The target is the DNA polymerase beta domain region of a protein from Runella. Its binding site is mostly helical, with small contributions from loops and a strand, and the binder is an antibody Fv.

Target sequence: MSHRAIPSELKSLLADLKKGLLELYGERLHQVILFGSYARGEQREESDVDVLVVLNDDSVRGMSEINTLVNLSDALYWKYNKTVSAKAASLSRFNLKLPLYQNVREDGIPV

Starting design: VH: QVQLVQSGAEVKKPGSSVKVSCKASGYNFTFSYISWVRQAPGQGLEYLGIIVVILDFDNYNEKFKGRVTITADKSTSTAYMELSSLRSEDTAVYYCARFGTGDNGSPEPRAVWGQGTMVTVSS VL: DVVMTQSPLSLPVTLGQPASISCRSSQSLVDSNGNKYLYWFQQRPGQSPRRLIYKGSNRDSGVPDRFSGSGSGTDFTLKISRVEAEDVGVYYCMQRIQLPPTFGQGTKLEIK

Modelled complex:
Amino acid sequence: MSHRAIPSELKSLLADLKKGLLELYGERLHQVILFGSYARGEQREESDVDVLVVLNDDSVRGMSEINTLVNLSDALYWKYNKTVSAKAASLSRFNLKLPLYQNVREDGIPV
Amino acid sequence: QVQLVQSGAEVKKPGSSVKVSCKASGYNFTFSYISWVRQAPGQGLEYLGIIVVILDFDNYNEKFKGRVTITADKSTSTAYMELSSLRSEDTAVYYCARFGTGDNGSPEPRAVWGQGTMVTVSS
Amino acid sequence: DVVMTQSPLSLPVTLGQPASISCRSSQSLVDSNGNKYLYWFQQRPGQSPRRLIYKGSNRDSGVPDRFSGSGSGTDFTLKISRVEAEDVGVYYCMQRIQLPPTFGQGTKLEIK
């Protein structure tokens, strides 16, 4: 994980995101990780806020997570005028040696 | 199935207030966002504001700021729009809606509009 | 606010002929990832609006394939390849690249 601090412009957005994820997932929520351009300090004004949602489940349980994450992203857009791209992964999948998850483990910032 | 059902038509006098309800069903209301739009007779659509339930966030069109209050009650899955200091030009059909704008790369959420509530302001 | 301008405002069309409705915005509706924050709604007489097109060109479920959306930047178009009697109504574009969302003035489609 990166040791960088959460970008100051995203603090409120990410706090609201985590609040929504805790309401949705409760103890299933393992970790929330900011990644991509905001995590690397390379963002532009229009950049997506890329977030990985790691769940304690052994496998991700299908399409209801996708629909709920989209609804939460829409809610955040209405408040912050920023596009949140949230993806869910099981902990076991996050631990795989895939390029996406390696990059998140290297450059990601815990939320 | 996702639905928004609004309260019935109202006739009001100038200077009074109206409160229109919008009951949501078929989805988890806590994660809901509900917009309010009005349409005067023979006119176009005009955005009033939005409530984002989980975030305790409301936002208003500047034209109506100070006269419009949008709230939600999670226990009844109902959003409310209250318009105060009514004038004859506030005569319109008032809609609650979920525009369903979605985000990049995900399935687009379903767009849903209530049936509309006619509010007539006359002396 | 982003100003949305539709043309024409009145569109009489012969049944079975194509129709085209233009929507122009005061600023780009396209973000750095190519997402198009332009939406089309249809309002049939006496009914609530319904969404036809989201994100510039995607048809909603249950919308006939004679409806298509296109465009980028500040210029967007809704096309109906062959107008049917049920297409009578008012068509609105809406932007949501920024708050508040704003609508075009509407285009009234009529069968002549």

Heavy-chain residues carry the prefix H:, light-chain residues L:, and target residues none; numbering is sequential along each chain. The site mixes aromatic and aliphatic residues, including L72, A75, Y77 and W78, with polar ones such as N67, N71 and D74. All structures and binding outcomes here are computed, and only experiments could confirm them. Each candidate is made from the working design, the best so far, and compared with it.

## Candidate 1: L:L99→Y

Is L:L99→Y in CDR-L3 better, worse or a tie? It is a predicted tie, so the starting design stays. Leucine and tyrosine both rest against W78, and the ring seems to add little. Elsewhere, the salt bridge from H:D56 to K19 disappears.

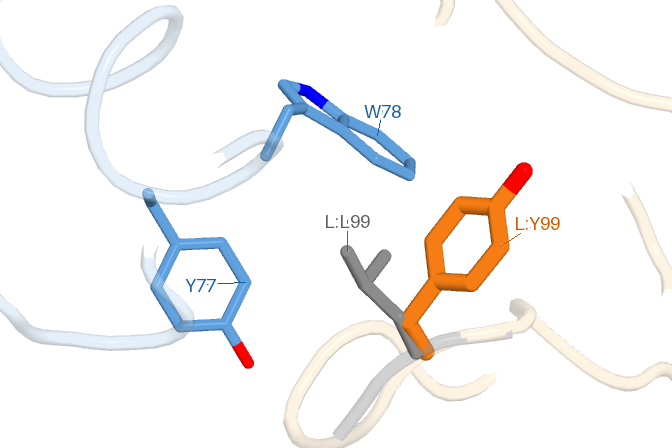
L:L99→Y beside Y77 and W78, with the old side chain gray, the new one orange and target residues blue. These views use one predicted model apiece and draw its polar contacts as dashes; the text counts only contacts that most of the models share.

## Candidate 2: H:S106→L

Does H:S106→L in CDR-H3 affect binding? It seems to: predicted binding improves, and this becomes the working design. Serine has no lasting contact with the target, whereas leucine reaches I66. Burying these nonpolar side chains against each other probably explains the gain.

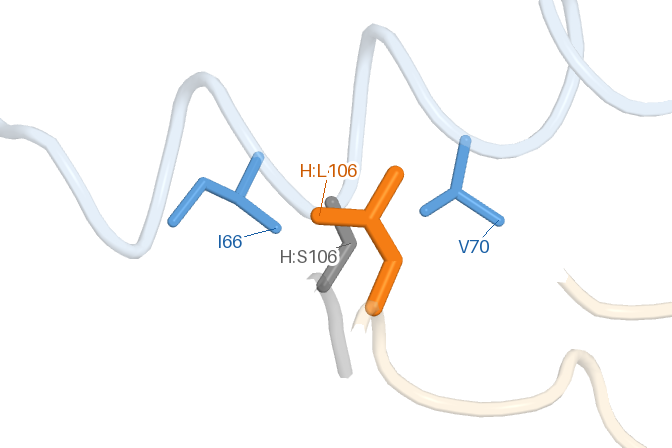
H:S106→L with target residues I66 and V70.

## Candidate 3: L:Q98→V

What does L:Q98→V in CDR-L3 do to affinity? It leaves modelled affinity about the same and is not kept. Both glutamine and valine only graze N81, so there is apparently little to gain or lose.

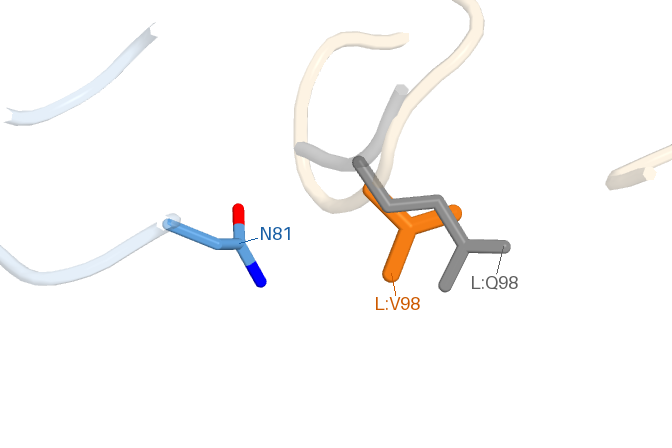
L:Q98→V with target residue N81.

## Candidate 4: H:T101→N and L:I97→L

How does H:T101→N in CDR-H3 rank when paired with L:I97→L in CDR-L3? The prediction is a tie, and neither is adopted. Threonine hydrogen-bonds to D74 and leans on it and Y77. Asparagine keeps the D74 contacts and adds a backbone hydrogen bond there, but leaves Y77. At L:97, a backbone hydrogen bond to Y77 survives the swap.

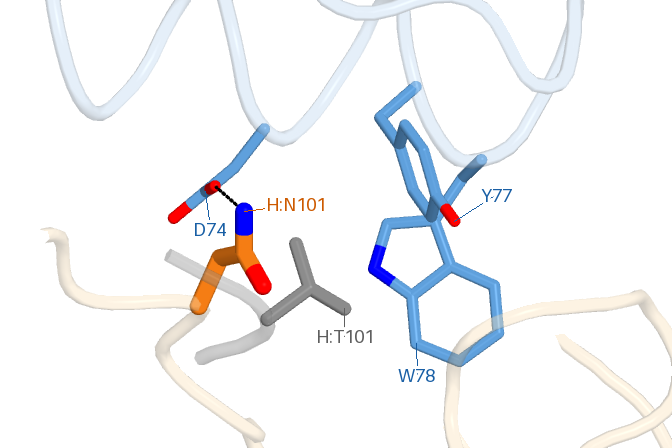
H:T101→N with target residues D74, Y77 and W78.

## Candidate 5: H:T101→S

Does H:T101→S change how well the antibody binds? In the model it doesn't appear to, so threonine stays. Serine gives up the close fit against D74 and Y77, but still hydrogen-bonds to D74, now through the backbone too. A neutral hydrogen-bond donor may be enough beside this carboxylate.

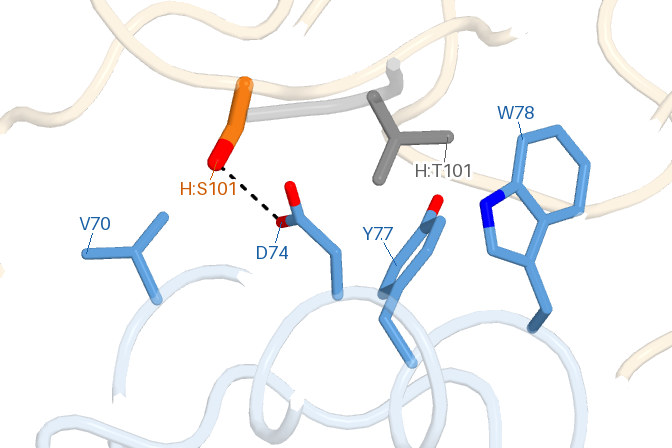
H:T101→S with target residues V70, D74, Y77 and W78.

## Candidate 6: L:R96→T

What happens to affinity with L:R96→T in CDR-L3? It is predicted to fall sharply, and arginine stays. Arginine lies against Y77 and W78 and makes a backbone hydrogen bond to Y77. The variant cannot be placed reliably on the target, so its contacts are unknown, but threonine is plausibly too short to cover those rings.

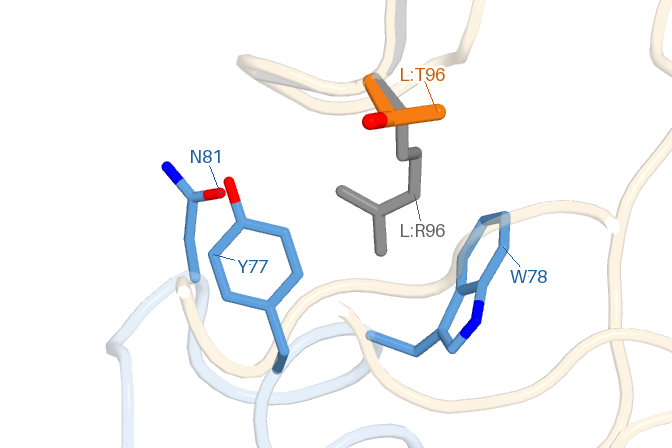
L:R96→T laid onto the earlier design's pose, with Y77, W78 and N81.

## Candidate 7: H:G100→W

Is H:G100→W in CDR-H3 a gain, a loss or a tie? It is a large predicted loss and is set aside. Glycine only brushes D74, and with tryptophan no convincing complex emerges. There may be no room for so large a ring at this point in the loop.

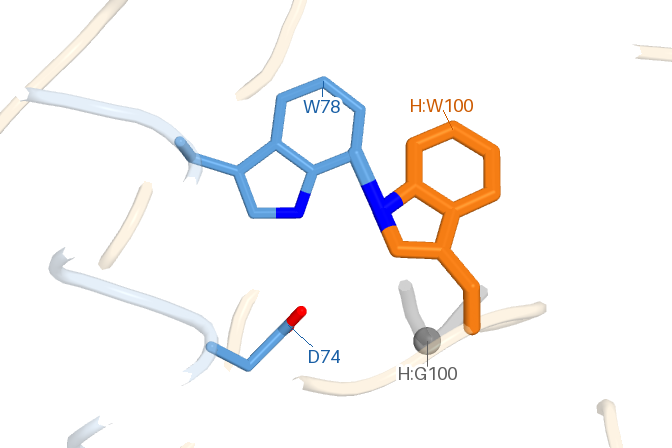
H:G100→W with target residues D74 and W78.

## Candidate 8: H:P107→D

Does H:P107→D in CDR-H3 matter for binding? The computation suggests not, and proline is retained. Proline's marginal contact with N67 gives way to none that persists, suggesting a peripheral position. H:F31 also loses touch with E23, at no evident net cost.

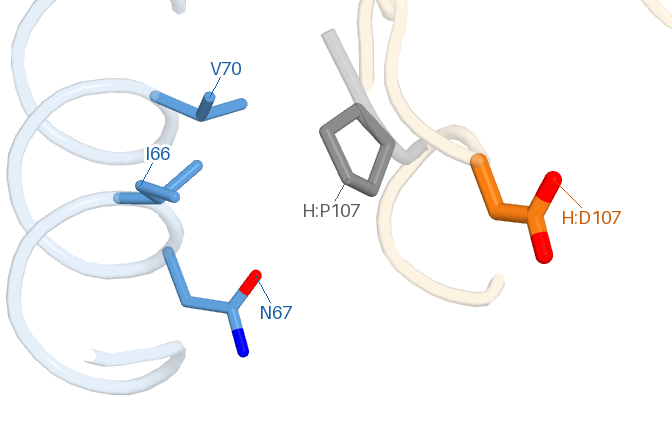
H:P107→D with target residues I66, N67 and V70.

## Candidate 9: H:G100→P

What does H:G100→P do to affinity? It greatly raises predicted affinity and joins the working design. Proline, like glycine, hardly meets D74, so its own contacts do not explain the result. Elsewhere, H:F31 gains contact with T68, and L:I97 a backbone hydrogen bond to N81. Proline restricts the backbone and may hold CDR-H3 in a favorable shape without the bulk of tryptophan.

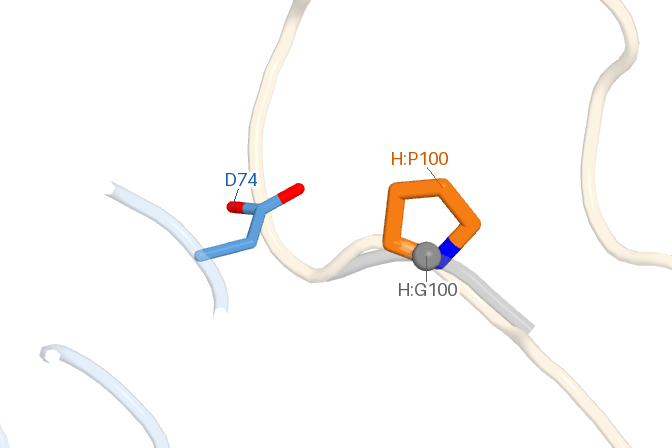
H:G100→P with target residue D74.

## Candidate 10: H:I50→W

Does H:I50→W in CDR-H2 come out ahead, behind or level? It comes out far behind in the prediction, so isoleucine remains. Isoleucine sits against W78, while the variant has no trustworthy binding arrangement. The larger side chain probably crowds the space that W78 occupies.

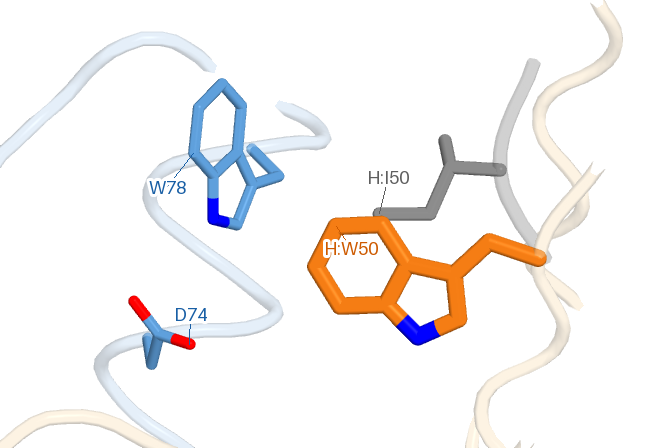
H:I50→W with target residues D74 and W78.

## Candidate 11: H:T101→E

Does H:T101→E affect binding? It seems to: modelled binding weakens greatly, and the mutation is dropped. In the current working design, threonine hydrogen-bonds to D74 and touches Y77 and W78. Glutamate instead presses a negative charge against D74. L:Y37 also loses Y77, although H:F57 gains W78. Since neutral serine and asparagine are tolerated in earlier candidates, charge repulsion is the likely cause.

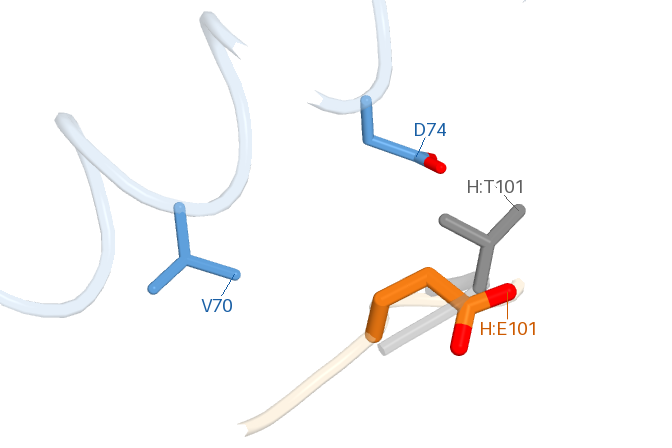
H:T101→E with V70 and D74, the old binder laid onto the new pose.

## Candidate 12: H:Y33→T and L:L99→G

What do H:Y33→T in CDR-H1 and L:L99→G together do to affinity? They lower expected affinity steeply, and neither is kept. Tyrosine spans N71, D74, A75 and W78 and hydrogen-bonds to D74, while threonine retains only W78. Glycine at L:99 gives up leucine's contact with W78.

H:F99 also parts from W78, and L:I97 loses its bond to N81, though L:S32 gains contact with E46. Uncovering W78 probably hurts, but the loss cannot be assigned to either mutation alone.

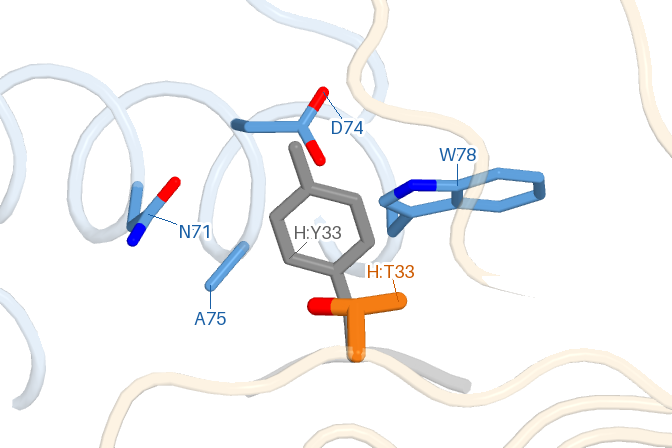
H:Y33→T with target residues N71, D74, A75 and W78.

## Candidate 13: H:I54→T and L:P101→L

Is H:I54→T in CDR-H2 with L:P101→L in CDR-L3 better, worse or a tie? It is computed to be far worse, so the working design stands. Threonine loses isoleucine's contact with E23 and its backbone hydrogen bond to K19. Leucine at L:101 touches W78, as proline does.

Other contacts shift: H:V52 and H:F57 meet W78, and H:L55 gains a backbone hydrogen bond to K79, while H:F31 leaves T68, H:Y33 leaves N71 and H:F99 leaves W78. Either mutation, or both, may be reseating the antibody.

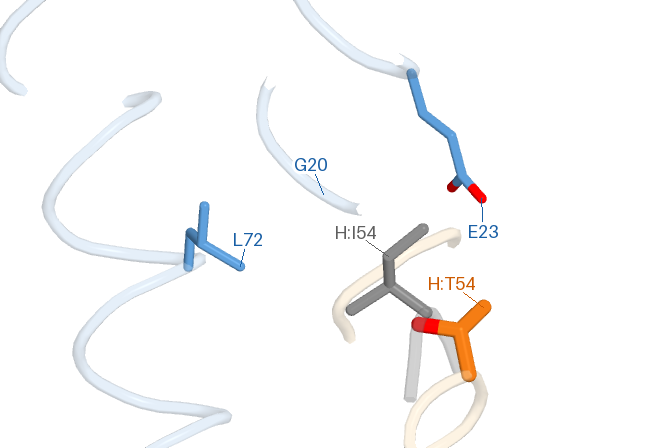
H:I54→T with target residues G20, E23 and L72.

## Candidate 14: H:L55→F and H:P109→N

Do H:L55→F in CDR-H2 and H:P109→N in CDR-H3 alter binding? They seem to: predicted binding strengthens, and both enter the working design. Phenylalanine keeps leucine's contacts with D16, A75, L76 and K79 and extends to L72. Where proline has no stable contact, asparagine hydrogen-bonds to N71 and the backbone of N67, and nestles against N67 and V70.

Nearby, H:T101 settles against D74 and H:N104 gains a hydrogen bond to N67. Both the wider nonpolar coverage and the new polar bonds could help, and this candidate does not separate them.

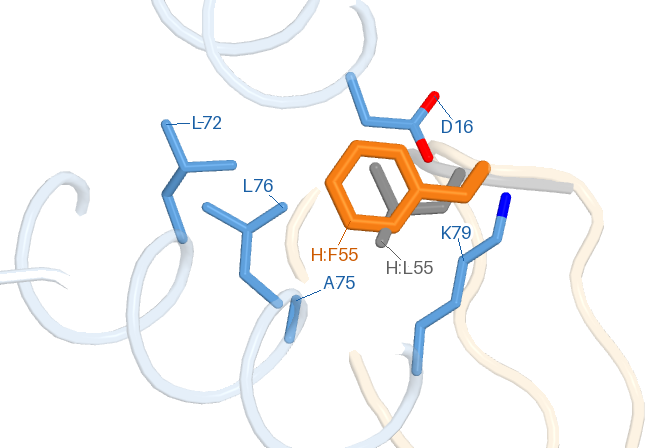
H:L55→F with target residues D16, L72, A75, L76 and K79.

## Candidate 15: H:F31→I and H:E108→A

Where do H:F31→I in CDR-H1 and H:E108→A in CDR-H3 take affinity? They lower it in the model, and both are discarded. Phenylalanine covers G20, E23, L24, T68 and L72, but isoleucine reaches only L24. Glutamate lies against N67 and hydrogen-bonds to it, while alanine merely skims N67 and N71.

H:Y33 also loses N71, H:F55 loses L72, and H:N109 loses its bond to the N67 backbone. Each mutation removes contacts, so either could contribute.

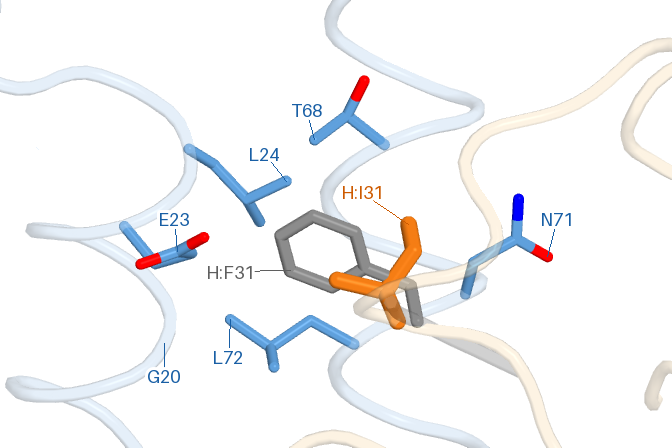
H:F31→I with target residues G20, E23, L24, T68, N71 and L72.

## Candidate 16: L:I97→T

How does L:I97→T rank? It is a predicted tie, and isoleucine stays. The backbone hydrogen bond to N81 persists, though L:N33 loses its bond to the backbone of E46. A position that works through its backbone can plausibly accept threonine here as it does leucine earlier.

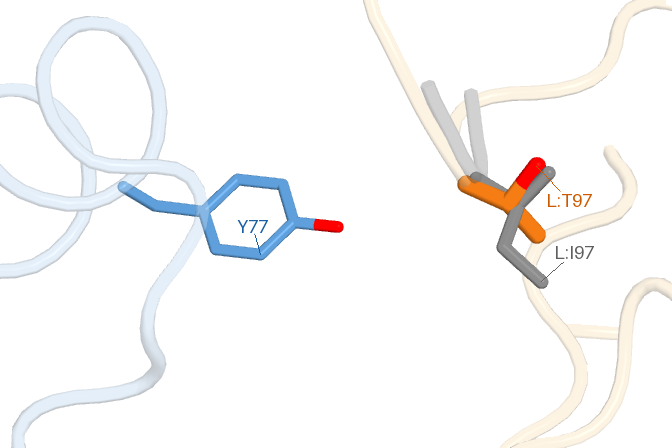
L:I97→T with target residue Y77.

## What the predictions favor

The best design is candidate 14, which carries H:L55→F, H:G100→P, H:S106→L and H:P109→N. It is predicted to bind far better than the start, with a confidently modelled interface.

Final design: VH: QVQLVQSGAEVKKPGSSVKVSCKASGYNFTFSYISWVRQAPGQGLEYLGIIVVIFDFDNYNEKFKGRVTITADKSTSTAYMELSSLRSEDTAVYYCARFPTGDNGLPENRAVWGQGTMVTVSS VL: DVVMTQSPLSLPVTLGQPASISCRSSQSLVDSNGNKYLYWFQQRPGQSPRRLIYKGSNRDSGVPDRFSGSGSGTDFTLKISRVEAEDVGVYYCMQRIQLPPTFGQGTKLEIK

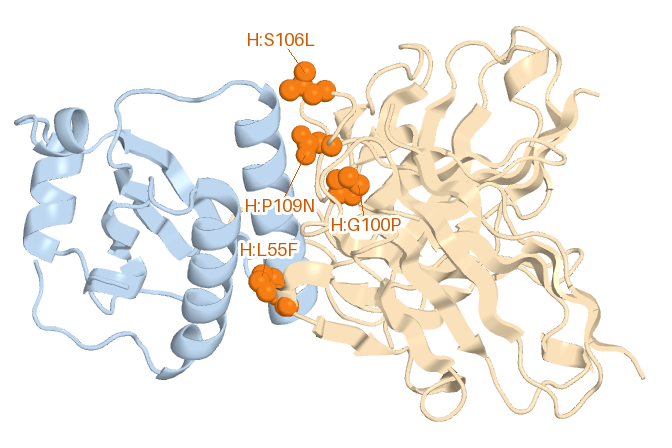
The whole final complex, with the target pale blue, the binder pale orange and side chains that differ from the start as orange spheres.

The predictions favor a close-fitting enclosure for W78, formed by H:Y33, H:I50, H:F99, L:R96, L:L99 and L:P101. It is best served by a long side chain at L:96, a moderate aliphatic one at H:50, and leucine or tyrosine at L:99. Along the helices, the preferred design has broad aromatic rings at H:31, H:33 and H:55 and isoleucine at H:54, although these positions are tested only in paired mutations.

In CDR-H3, the models prefer proline at H:100, a small neutral hydrogen-bond donor at H:101 facing D74, and nonpolar leucine at H:106, which ends up against M63 and N67. Polar side chains at H:104, H:108 and H:109 complement N67 and N71. Positions H:107, L:97 and L:98 look more forgiving. The changes to avoid are a negative charge beside D74, tryptophan's bulk at H:50 or H:100, and shorter side chains that leave Y77 and W78 uncovered.